Q: The target is a bacterial serine/threonine protein kinase: MDREVTALGETYRIIRLLGHGKGGYSYLAEKDNRQFVLKQIHHEPCDYYTFGNKIEAERRDYERLKQAGIRIPEMIAIDEKTERIVKEYIEGDTVFDLVRSGQSAAPYLEQVREMAGKAKAAGLNIDYFPTNFVIRNGLIWYVDYECNEYMDEWNLENWGIRYWSRTPEFEEYLAQHPE

The starting design is a 94-residue minibinder: MKAYIERLDAETARKLYEKYKNEPNIHVRLFRNVVMLIELDEEEEEKFQEFIEENEEALKRIPKRLEKMKDEEEIARILRRLAKMFYRLFFGPI

Modelled complex:
């Protein structure tokens, strides 16, 4: 789609849709020969919940994860008038894609455990489901900002790790989501 | 599945809870002024019971933790994470 949009007075060319979710549409965008993720917040009805202030949630989550030292995309702009968020584009395969293809996530386990340790030290959980982790140049990036108060029940070792290999839980997920 | 999870003022939160607490196709919970309202059809209800059984230990402890929390925005975030986990595992990717 050859569409141009602005965020904080800067013009971005929309290259393609990357995805849409509960709170917004994420696009691959370009400015000055650099690529970004441009998120357009929407208020469309959602099948599983409605939302609070999405801009403030994104800002708070980014700041908490940055302070914790978690490797996340840089936040470039938050334009409250247009409800657009621009952030760094992390190009690479997800850990989910790696595991689905039959490859081992073992090279990245030390990294995610380190990331989990930093999150816990800050009193946080992130979403350890492997679609949220992109591999770029041998390093994993948490490409979401969602985080919440630390709870043992949903930490890496008690929950997330089960989806970082071809476990029965991973296979059940694939069977319920064939595509 | 339709879900509504928001921090509200006290009167609005109470009114929504009272309005829906006896509706047979709606699961409503109130933690301080945070309302969680989940509407399920018959097939979705079966999947919800499966989710509860698979996560029984967490679902026993988490509500008790939420009752002790004072940060209502964080309560709402935890409830939304629960809904996301249920939806992701049984309905499709997010």
């Amino acid at each position: 789609m050859d569409r141009e949009v602005t965020a904080l007075g800067e013009t971005y060319r929309i290259i393609r849709l990357l995805g849409h979710g509960k709170g917004g549409y994420s696009y691959l965008a370009e400015k000055d020969n650099r690529q970004f993720v441009l998120k357009q917040i929407h208020h469309e009805p959602c099948d599983y919940y409605t939302f609070g202030n999405k801009i403030e949630a994104e800002r708070r989550d980014y700041e908490r994860l940055k302070q914790a030292g978690i490797r996340i995309p840089e936040m470039i702009a938050i334009d409250e008038k247009t409800e657009r968020i621009v952030k760094e584009y992390i190009e690479g395969d997800t850990v989910f894609d790696l595991v689905r293809s039959g490859q081992s996530a073992a090279p990245y386990l030390e990294q995610v455990r380190e990331m989990a340790g930093k999150a816990k030290a800050a009193g946080l959980n992130i979403d350890y489901f492997p679609t949220n982790f992109v591999i770029r140049n041998g390093l994993i990036w948490y490409v979401d900002y969602e985080c919440n108060e630390y709870m043992d029940e949903w930490n890496l070792e008690n929950w997330g790790i089960r989806y970082w290999s071809r476990t029965p839980e991973f296979e059940e997920y694939l069977a319920q989501h064939p595509e | 599945m339709k879900a509504y999870i928001e921090r509200l003022d006290a009167e609005t939160a109470r009114k929504l809870y009272e309005k829906y607490k006896n509706e047979p196709n709606i699961h409503v919970r109130l933690f301080r002024n945070v309302v969680m309202l989940i509407e399920l059809d018959e097939e979705e209800e079966e999947k919800f019971q499966e989710f509860i059984e698979e996560n029984e230990e967490a679902l026993k402890r988490i509500p008790k933790r939420l009752e002790k929390m004072k940060d209502e925005e964080e309560i709402a975030r935890i409830l939304r994470r629960l809904a996301k986990m249920f939806y992701r595992l049984f309905f499709g990717p997010i």

How does it sit?

A: Its first strand runs along the target's Asp47 to Phe51 loop. Its second and third helices cover the target's Met151, Trp154 and Trp159, with salt bridges nearby. All structures and effects on binding described here are computed, not measured.

Q: What happens with Ile78Val and Arg81Pro in the binder's third helix?

A: Ile78 rests on the target's Met151 and Trp154, and Arg81 forms a salt bridge with target Asp127. The mutant is less likely to bind, by the model, and has no reliable pose. Proline probably disturbs the helix, though the two mutations are not separated.

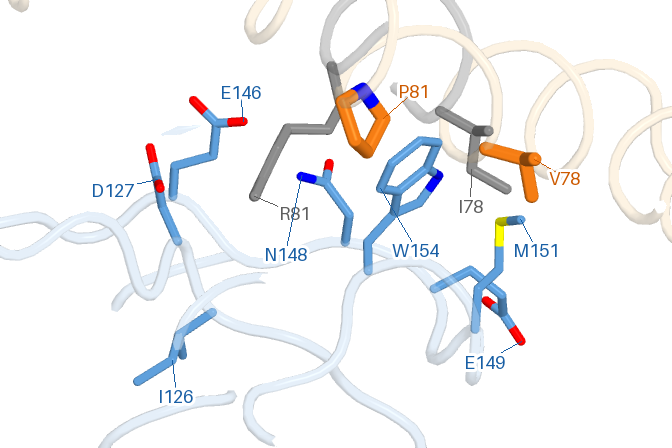
Arg81Pro and Ile78Val near target Asp127, Met151 and Trp154, with old side chains gray, new ones orange and target residues blue. Here and below, any dashes link polar atoms that lie close in one sampled model; only those that persist from model to model count as bonds in the text.

Q: And Arg65Lys, Arg81Phe and Phe91Met?

A: Arg65, in the second helix, pairs with target Glu153, Arg81 with target Asp127, and Phe91 grazes target His177. The modelled interface improves greatly, making this the parent, the design that further mutations build on. Lys65 and Met91 keep the old contacts, while Phe81 gives up the salt bridge and lies against target Asp127 and Trp154. Aromatic packing plausibly helps, but the credit belongs to the group.

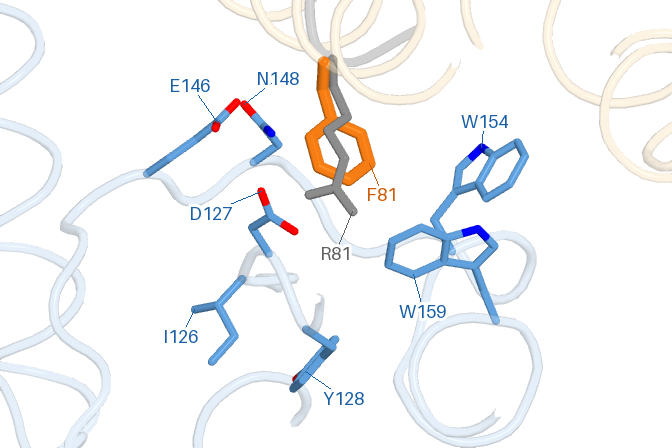
Arg81Phe beside target Asp127, Trp154 and Trp159.

Q: What about Asp71Glu, Glu74Lys and Arg77Gln?

A: Asp71, in a loop, pairs with target Arg60. On the third helix, Glu74 pairs with target Arg60 and Arg64, and Arg77 with target Asp61. Binding becomes far less likely, by the model, which cannot place the variant confidently. Lys74 may be repelled by the target's arginines.

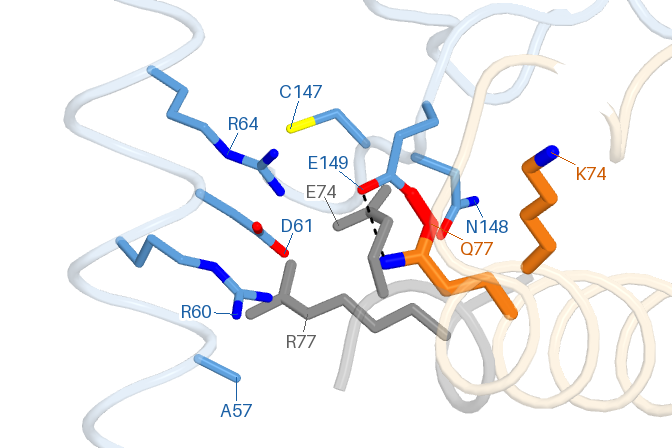
Arg77Gln and Glu74Lys near target Arg60, Asp61 and Arg64.

Q: How do Asn22Lys and Ala58Leu fare?

A: Loop residue Asn22 has no steady target contact, while Ala58, in the second helix, touches target Glu153. The modelled interface improves, and both mutations enter the parent. Lys22 still has no partner, but Leu58 also reaches target Asn158, suggesting that the larger side chain fills spare room. Nearby, binder Phe51 now meets target Trp159, and binder Asn55 hydrogen-bonds to target Arg162.

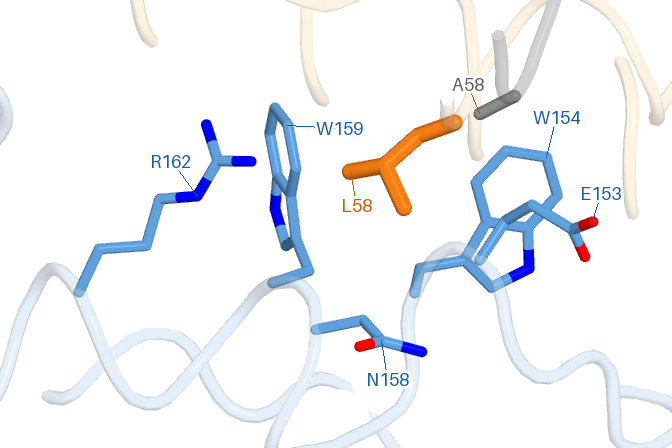
Ala58Leu beside target Glu153, Asn158 and Trp159.

Q: What follows from Arg77Thr and Met85Ile?

A: Arg77 bonds to target Asp61, Cys147 and Asn148, but sits near target Arg60 and Arg64. Met85 touches target Trp154 and Trp159. The modelled interface is about as good as before, and the parent stays. Thr77 touches target Asn148, and Ile85 keeps target Trp159. Relief of charge repulsion may offset the lost bonds.

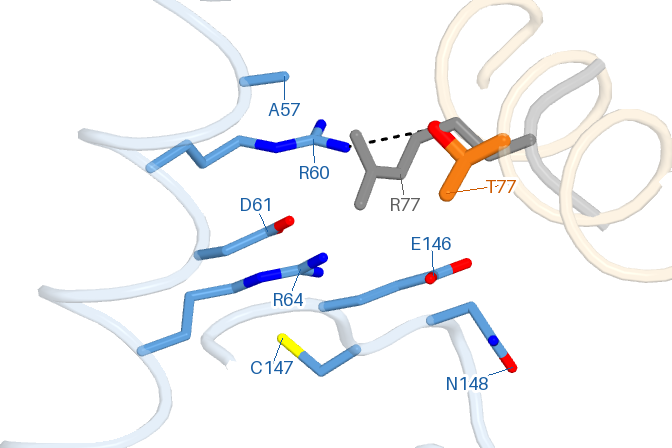
Arg77Thr near target Arg60, Asp61, Arg64 and Asn148.

Q: And Arg77Thr with Ile62Met and Glu74Gln?

A: Ile62, in the second helix, lies against target Met151, Glu153 and Trp154, while Glu74 and Arg77 hold their salt bridges. This variant is far less likely to bind, by the model, and its placement is uncertain. Since Arg77Thr is tolerated in the previous step, suspicion falls on neutralizing Glu74 or reshaping Ile62.

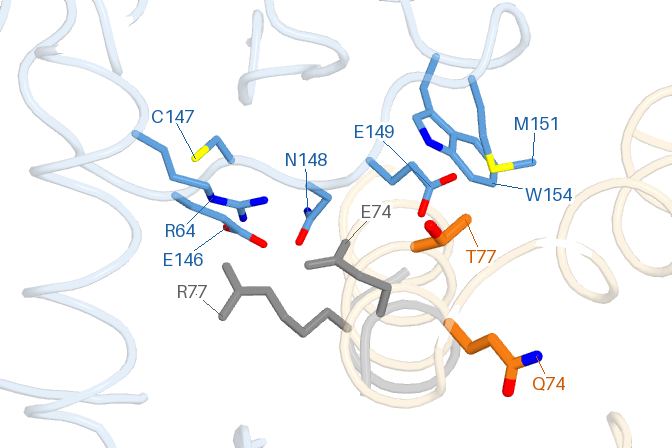
Arg77Thr and Glu74Gln, laid onto the parent's pose, near target Arg64, Asn148 and Glu149.

Q: What do Glu54Ile and Pro93Met do?

A: Glu54, in the second helix, sits near the like-charged target Glu172, and Pro93, in the tail, brushes target Tyr173 and His177. The modelled interface deteriorates. Ile54 has no steady partner, and although Met93 reaches target Gln176, binder Phe51 and Leu89 lose target Trp159, and binder Ile94 loses target Tyr48. Those losses may outweigh the gain.

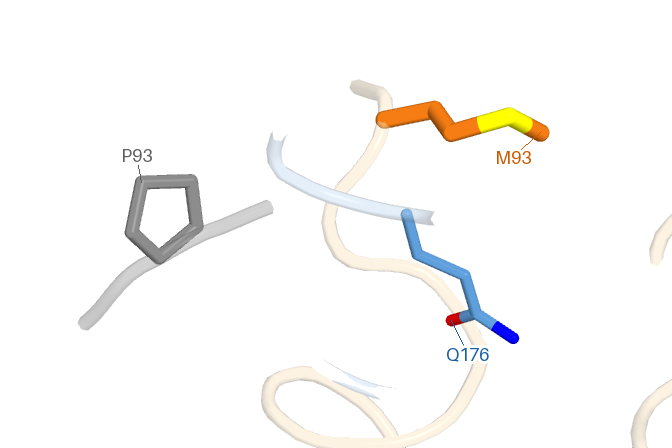
Pro93Met near target Gln176, with the parent laid onto the new pose.

Q: How about Met1Asp, Lys47Asp and Met69Glu?

A: Met1 rests on target Tyr48, Lys47 skims target Gln176, and loop residue Met69 touches target Glu149. By the model, binding is much less likely, and no dependable pose emerges. Added carboxylates probably suit this acidic surface poorly.

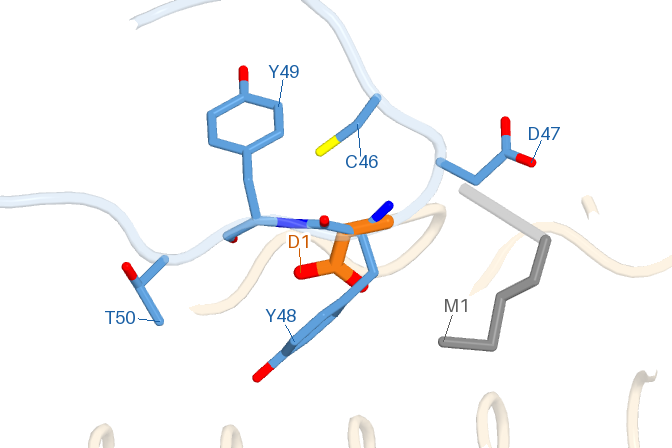
Met1Asp, laid onto the parent's pose, near target Asp47 and Tyr48.

Q: And Tyr4Asp with Glu54Ser?

A: Tyr4, on the first strand, touches target Phe51, and Glu54 neighbors target Glu172. The modelled interface holds roughly level, so the parent is kept. Asp4 only grazes target Thr50, and Ser54 has no steady contact. Neither original side chain appears essential.

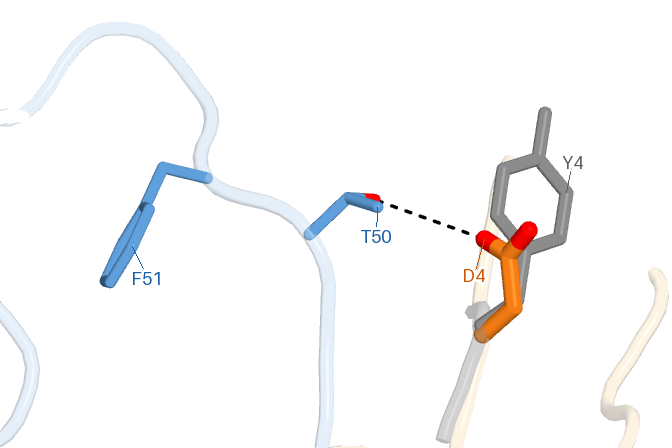
Tyr4Asp beside target Thr50 and Phe51.

Q: What comes of Glu74Lys, Phe81Trp and Lys84Tyr?

A: Glu74 pairs with the target's arginines, and Phe81 contacts target Asp127 and Trp154. Lys84 touches target Tyr48 and bridges to target Asp127 and Glu146. The modelled interface deteriorates sharply. Trp81 adds contact with target Glu146, but Lys74 and Tyr84 make none of the old salt bridges, which is the likely cost.

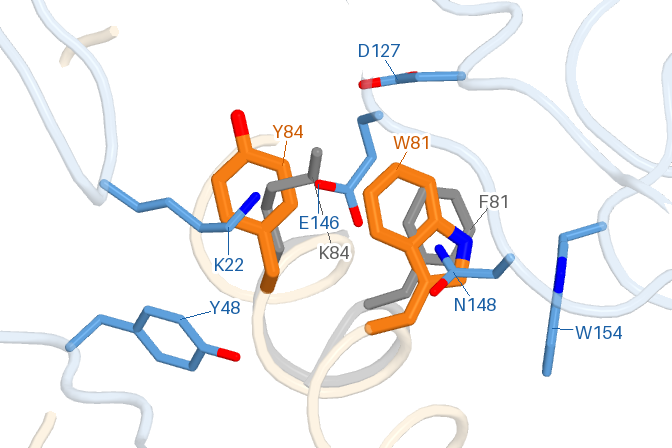
Phe81Trp and Lys84Tyr among target Tyr48, Asp127, Glu146 and Trp154.

Q: What about Lys47Leu, Arg77Pro and Lys84Leu?

A: Lys47 scarcely reaches target Gln176, whereas Arg77 and Lys84 pair with target carboxylates. The variant is much less likely to bind, by the model, with no trustworthy pose. Proline may distort the third helix, and leucine cannot replace lysine's charge.

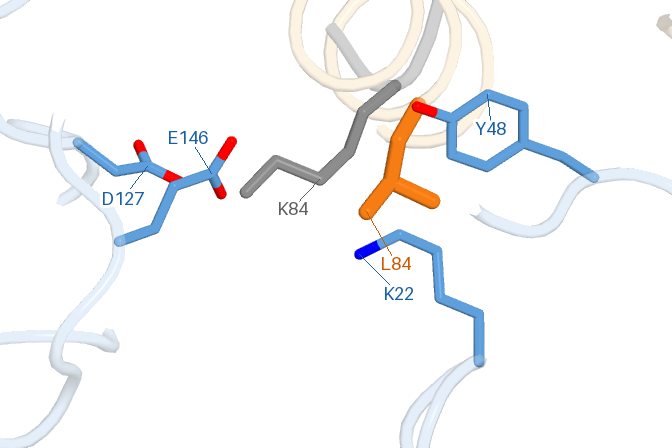
Lys84Leu, laid onto the parent's pose, near target Tyr48, Asp127 and Glu146.

Q: How does the step with Asn55Gln and Phe81Asn go?

A: Asn55 touches target Trp159 and bonds to target Arg162, while Phe81 leans on target Asp127 and Trp154. The model makes binding far less likely and leaves the new contacts unresolved. Losing the aromatic ring could explain this, as could disturbing the hydrogen bond.

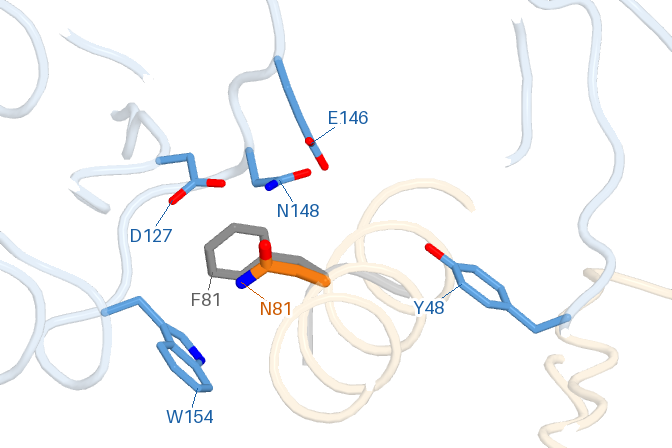
Phe81Asn near target Asp127 and Trp154.

Q: And Lys2Val, Ile5Leu and Glu6Asn, all on the first strand?

A: Lys2 brushes target Asp47, Ile5 brushes target Phe51, and Glu6 lies against that same ring. The modelled interface deteriorates greatly. Val2 gains backbone hydrogen bonds to target Asp47 and Tyr49, and Leu5 meets target Phe51 as Asn6 loosens. However, binder Phe51, Asn55 and Met69 lose contacts, so a closer strand may compromise the fit elsewhere.

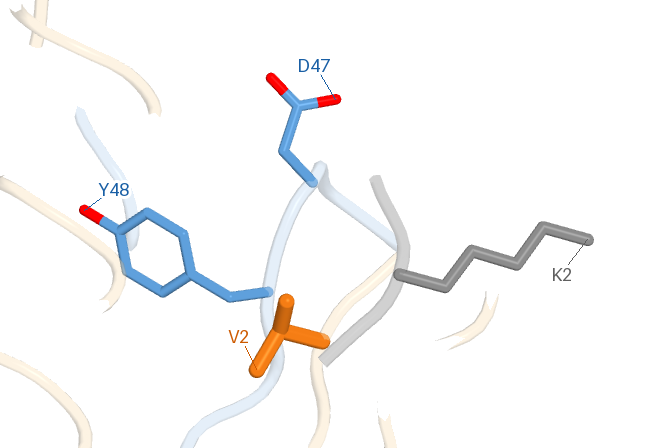
Lys2Val beside target Asp47 and Tyr48.

Q: What happens with Leu58Ser, Glu74Arg and Gly92Asn?

A: Leu58 touches target Glu153 and Asn158, Glu74 pairs with target Arg60 and Arg64, and Gly92 skims target His177. Binding is far less likely, by the model. Ser58 loses target Asn158, and Asn92 only grazes target Gln176. Arg74 pairs with target Glu149 but faces both arginines, a probable source of repulsion.

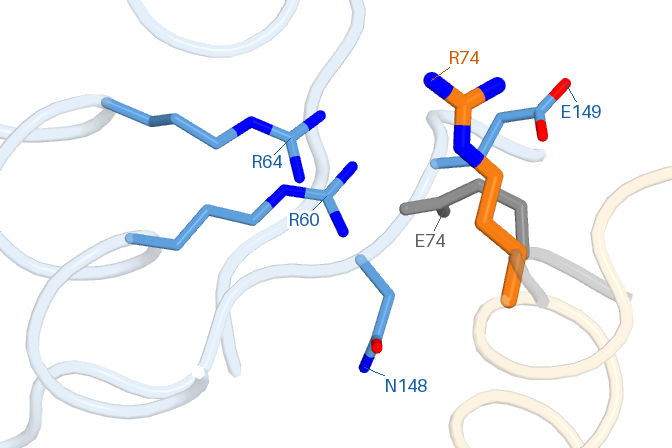
Glu74Arg among target Arg60, Arg64 and Glu149.

Q: What about Ala3Met and Leu58Tyr?

A: Ala3 sits against target Tyr48, and Leu58 against target Glu153 and Asn158. The modelled interface deteriorates. Tyr58 keeps those partners and bonds to the backbone of target Asn158, but Met3 makes only glancing contact, and packing on target Tyr48 and Trp159 thins. Either replacement may be too bulky.

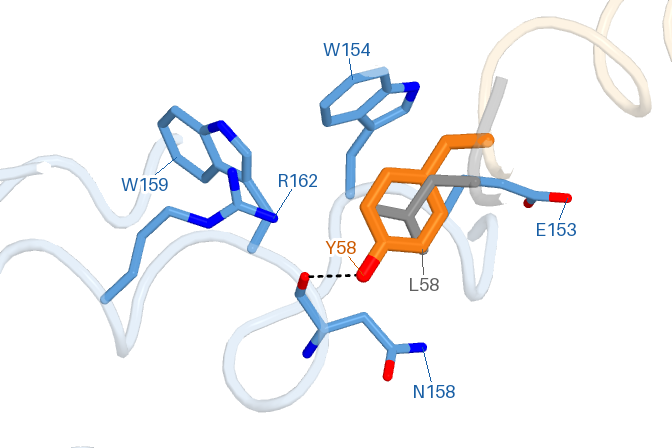
Leu58Tyr near target Glu153, Asn158 and Trp159.

Q: And Tyr4Phe, Met69Arg and Met91Glu?

A: Tyr4 touches target Phe51, Met69 touches target Glu149, and Met91 just reaches target His177. There is a large deterioration in the modelled interface. Phe4 and Glu91 keep the old contacts, and Arg69 even gains a salt bridge to target Glu149. These local contacts do not explain the result, though binder Phe51 and Leu89 again lose target Trp159.

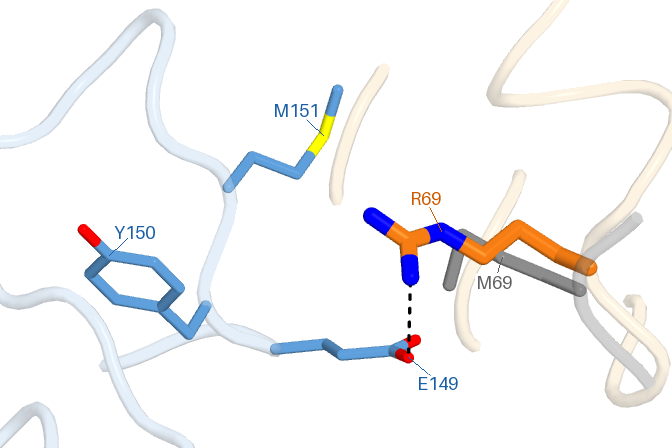
Met69Arg beside target Glu149 and Met151.

Q: What do Glu46Tyr, Leu59Ile and Leu82Met do?

A: Glu46 and Leu59, in the second helix, lack steady target contacts, while Leu82, in the third, touches target Trp154. The variant is more likely to bind, by the model, and becomes the parent. Tyr46 has no steady partner, but Ile59 and Met82 both meet target Trp154. A snugger enclosure of that ring is plausible, though no mutation is isolated.

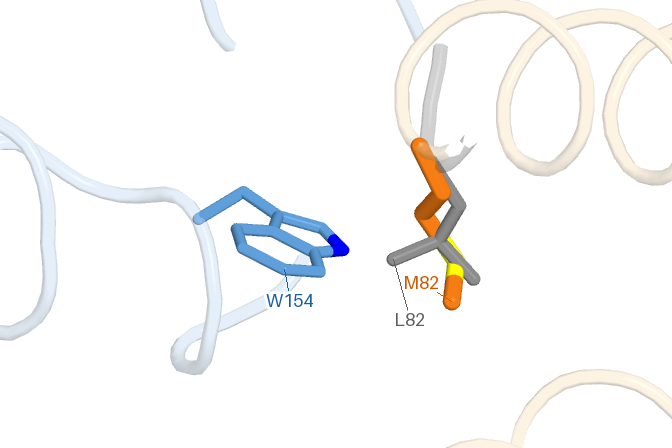
Leu82Met beside target Trp154.

Q: How about Glu54Arg, Ile62Ser and Pro93Ser?

A: Glu54 lies near target Glu172, Ile62 covers target Met151, Glu153 and Trp154, and Pro93 grazes target Tyr173 and His177. The modelled interface deteriorates. Arg54 gains a salt bridge to target Glu172, Ser62 hydrogen-bonds to target Trp154, and Ser93 stays peripheral. The polar bonds apparently fail to repay the lost hydrophobic packing, including some on target Trp159.

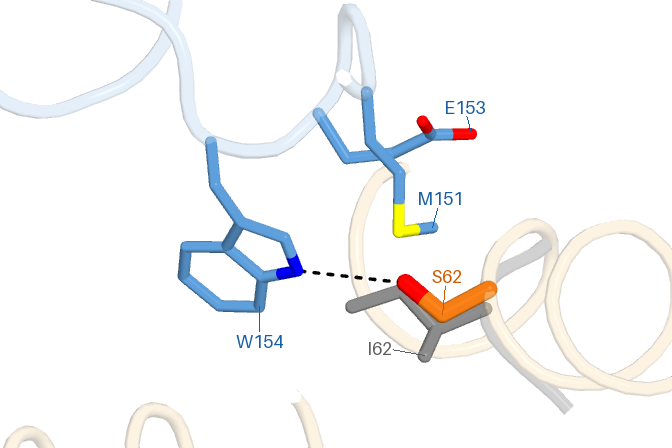
Ile62Ser near target Met151, Glu153 and Trp154.

Q: Which design comes out best overall?

A: The one carrying Asn22Lys, Glu46Tyr, Ala58Leu, Leu59Ile, Arg65Lys, Arg81Phe, Leu82Met and Phe91Met. It is far more likely to bind than the start, by the model, and its predicted interface is confident. Its sequence is: MKAYIERLDAETARKLYEKYKKEPNIHVRLFRNVVMLIELDEEEEYKFQEFIEENEELIKRIPKKLEKMKDEEEIARILRFMAKMFYRLFMGPI

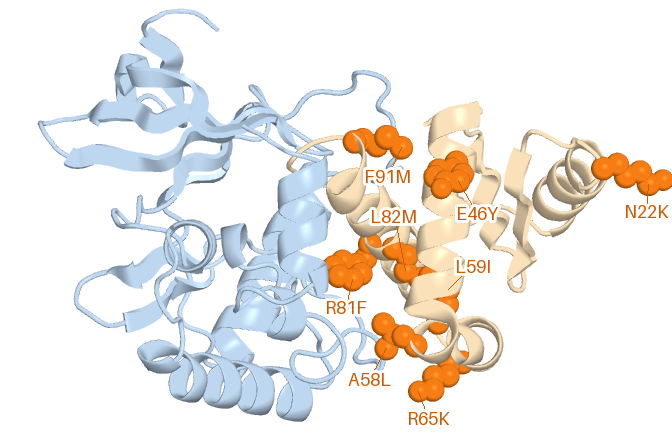
The whole final complex, with the target pale blue, the binder pale orange and side chains that differ from the start as orange spheres.

Q: What does this target want from a binder?

A: The predictions favor hydrophobic cover over the target's Met151, Trp154 and Trp159. The binder supplies it with aromatic Phe51 and Phe81 and medium-sized Leu58, Ile59, Ile62, Ile78, Met82, Met85 and Leu89. Around that patch, they favor matched charges: an acid at binder position 74 for target Arg60 and Arg64, and bases at binder positions 65, 84 and 88 for target Glu153, Glu146 and Asp127. A small Ala3 fits the binder's strand against target Tyr48, and binder Asn55 offers a hydrogen bond to target Arg162.

Because the mutations come in groups, these individual preferences are inferences. The predictions disfavor variants with proline in the third helix, small polar residues at binder positions 58, 62 or 81, a charge at 69, or loss of the original charge at 74 or 84. They also warn against gaining a salt bridge or hydrogen bond at the expense of packing around target Trp159.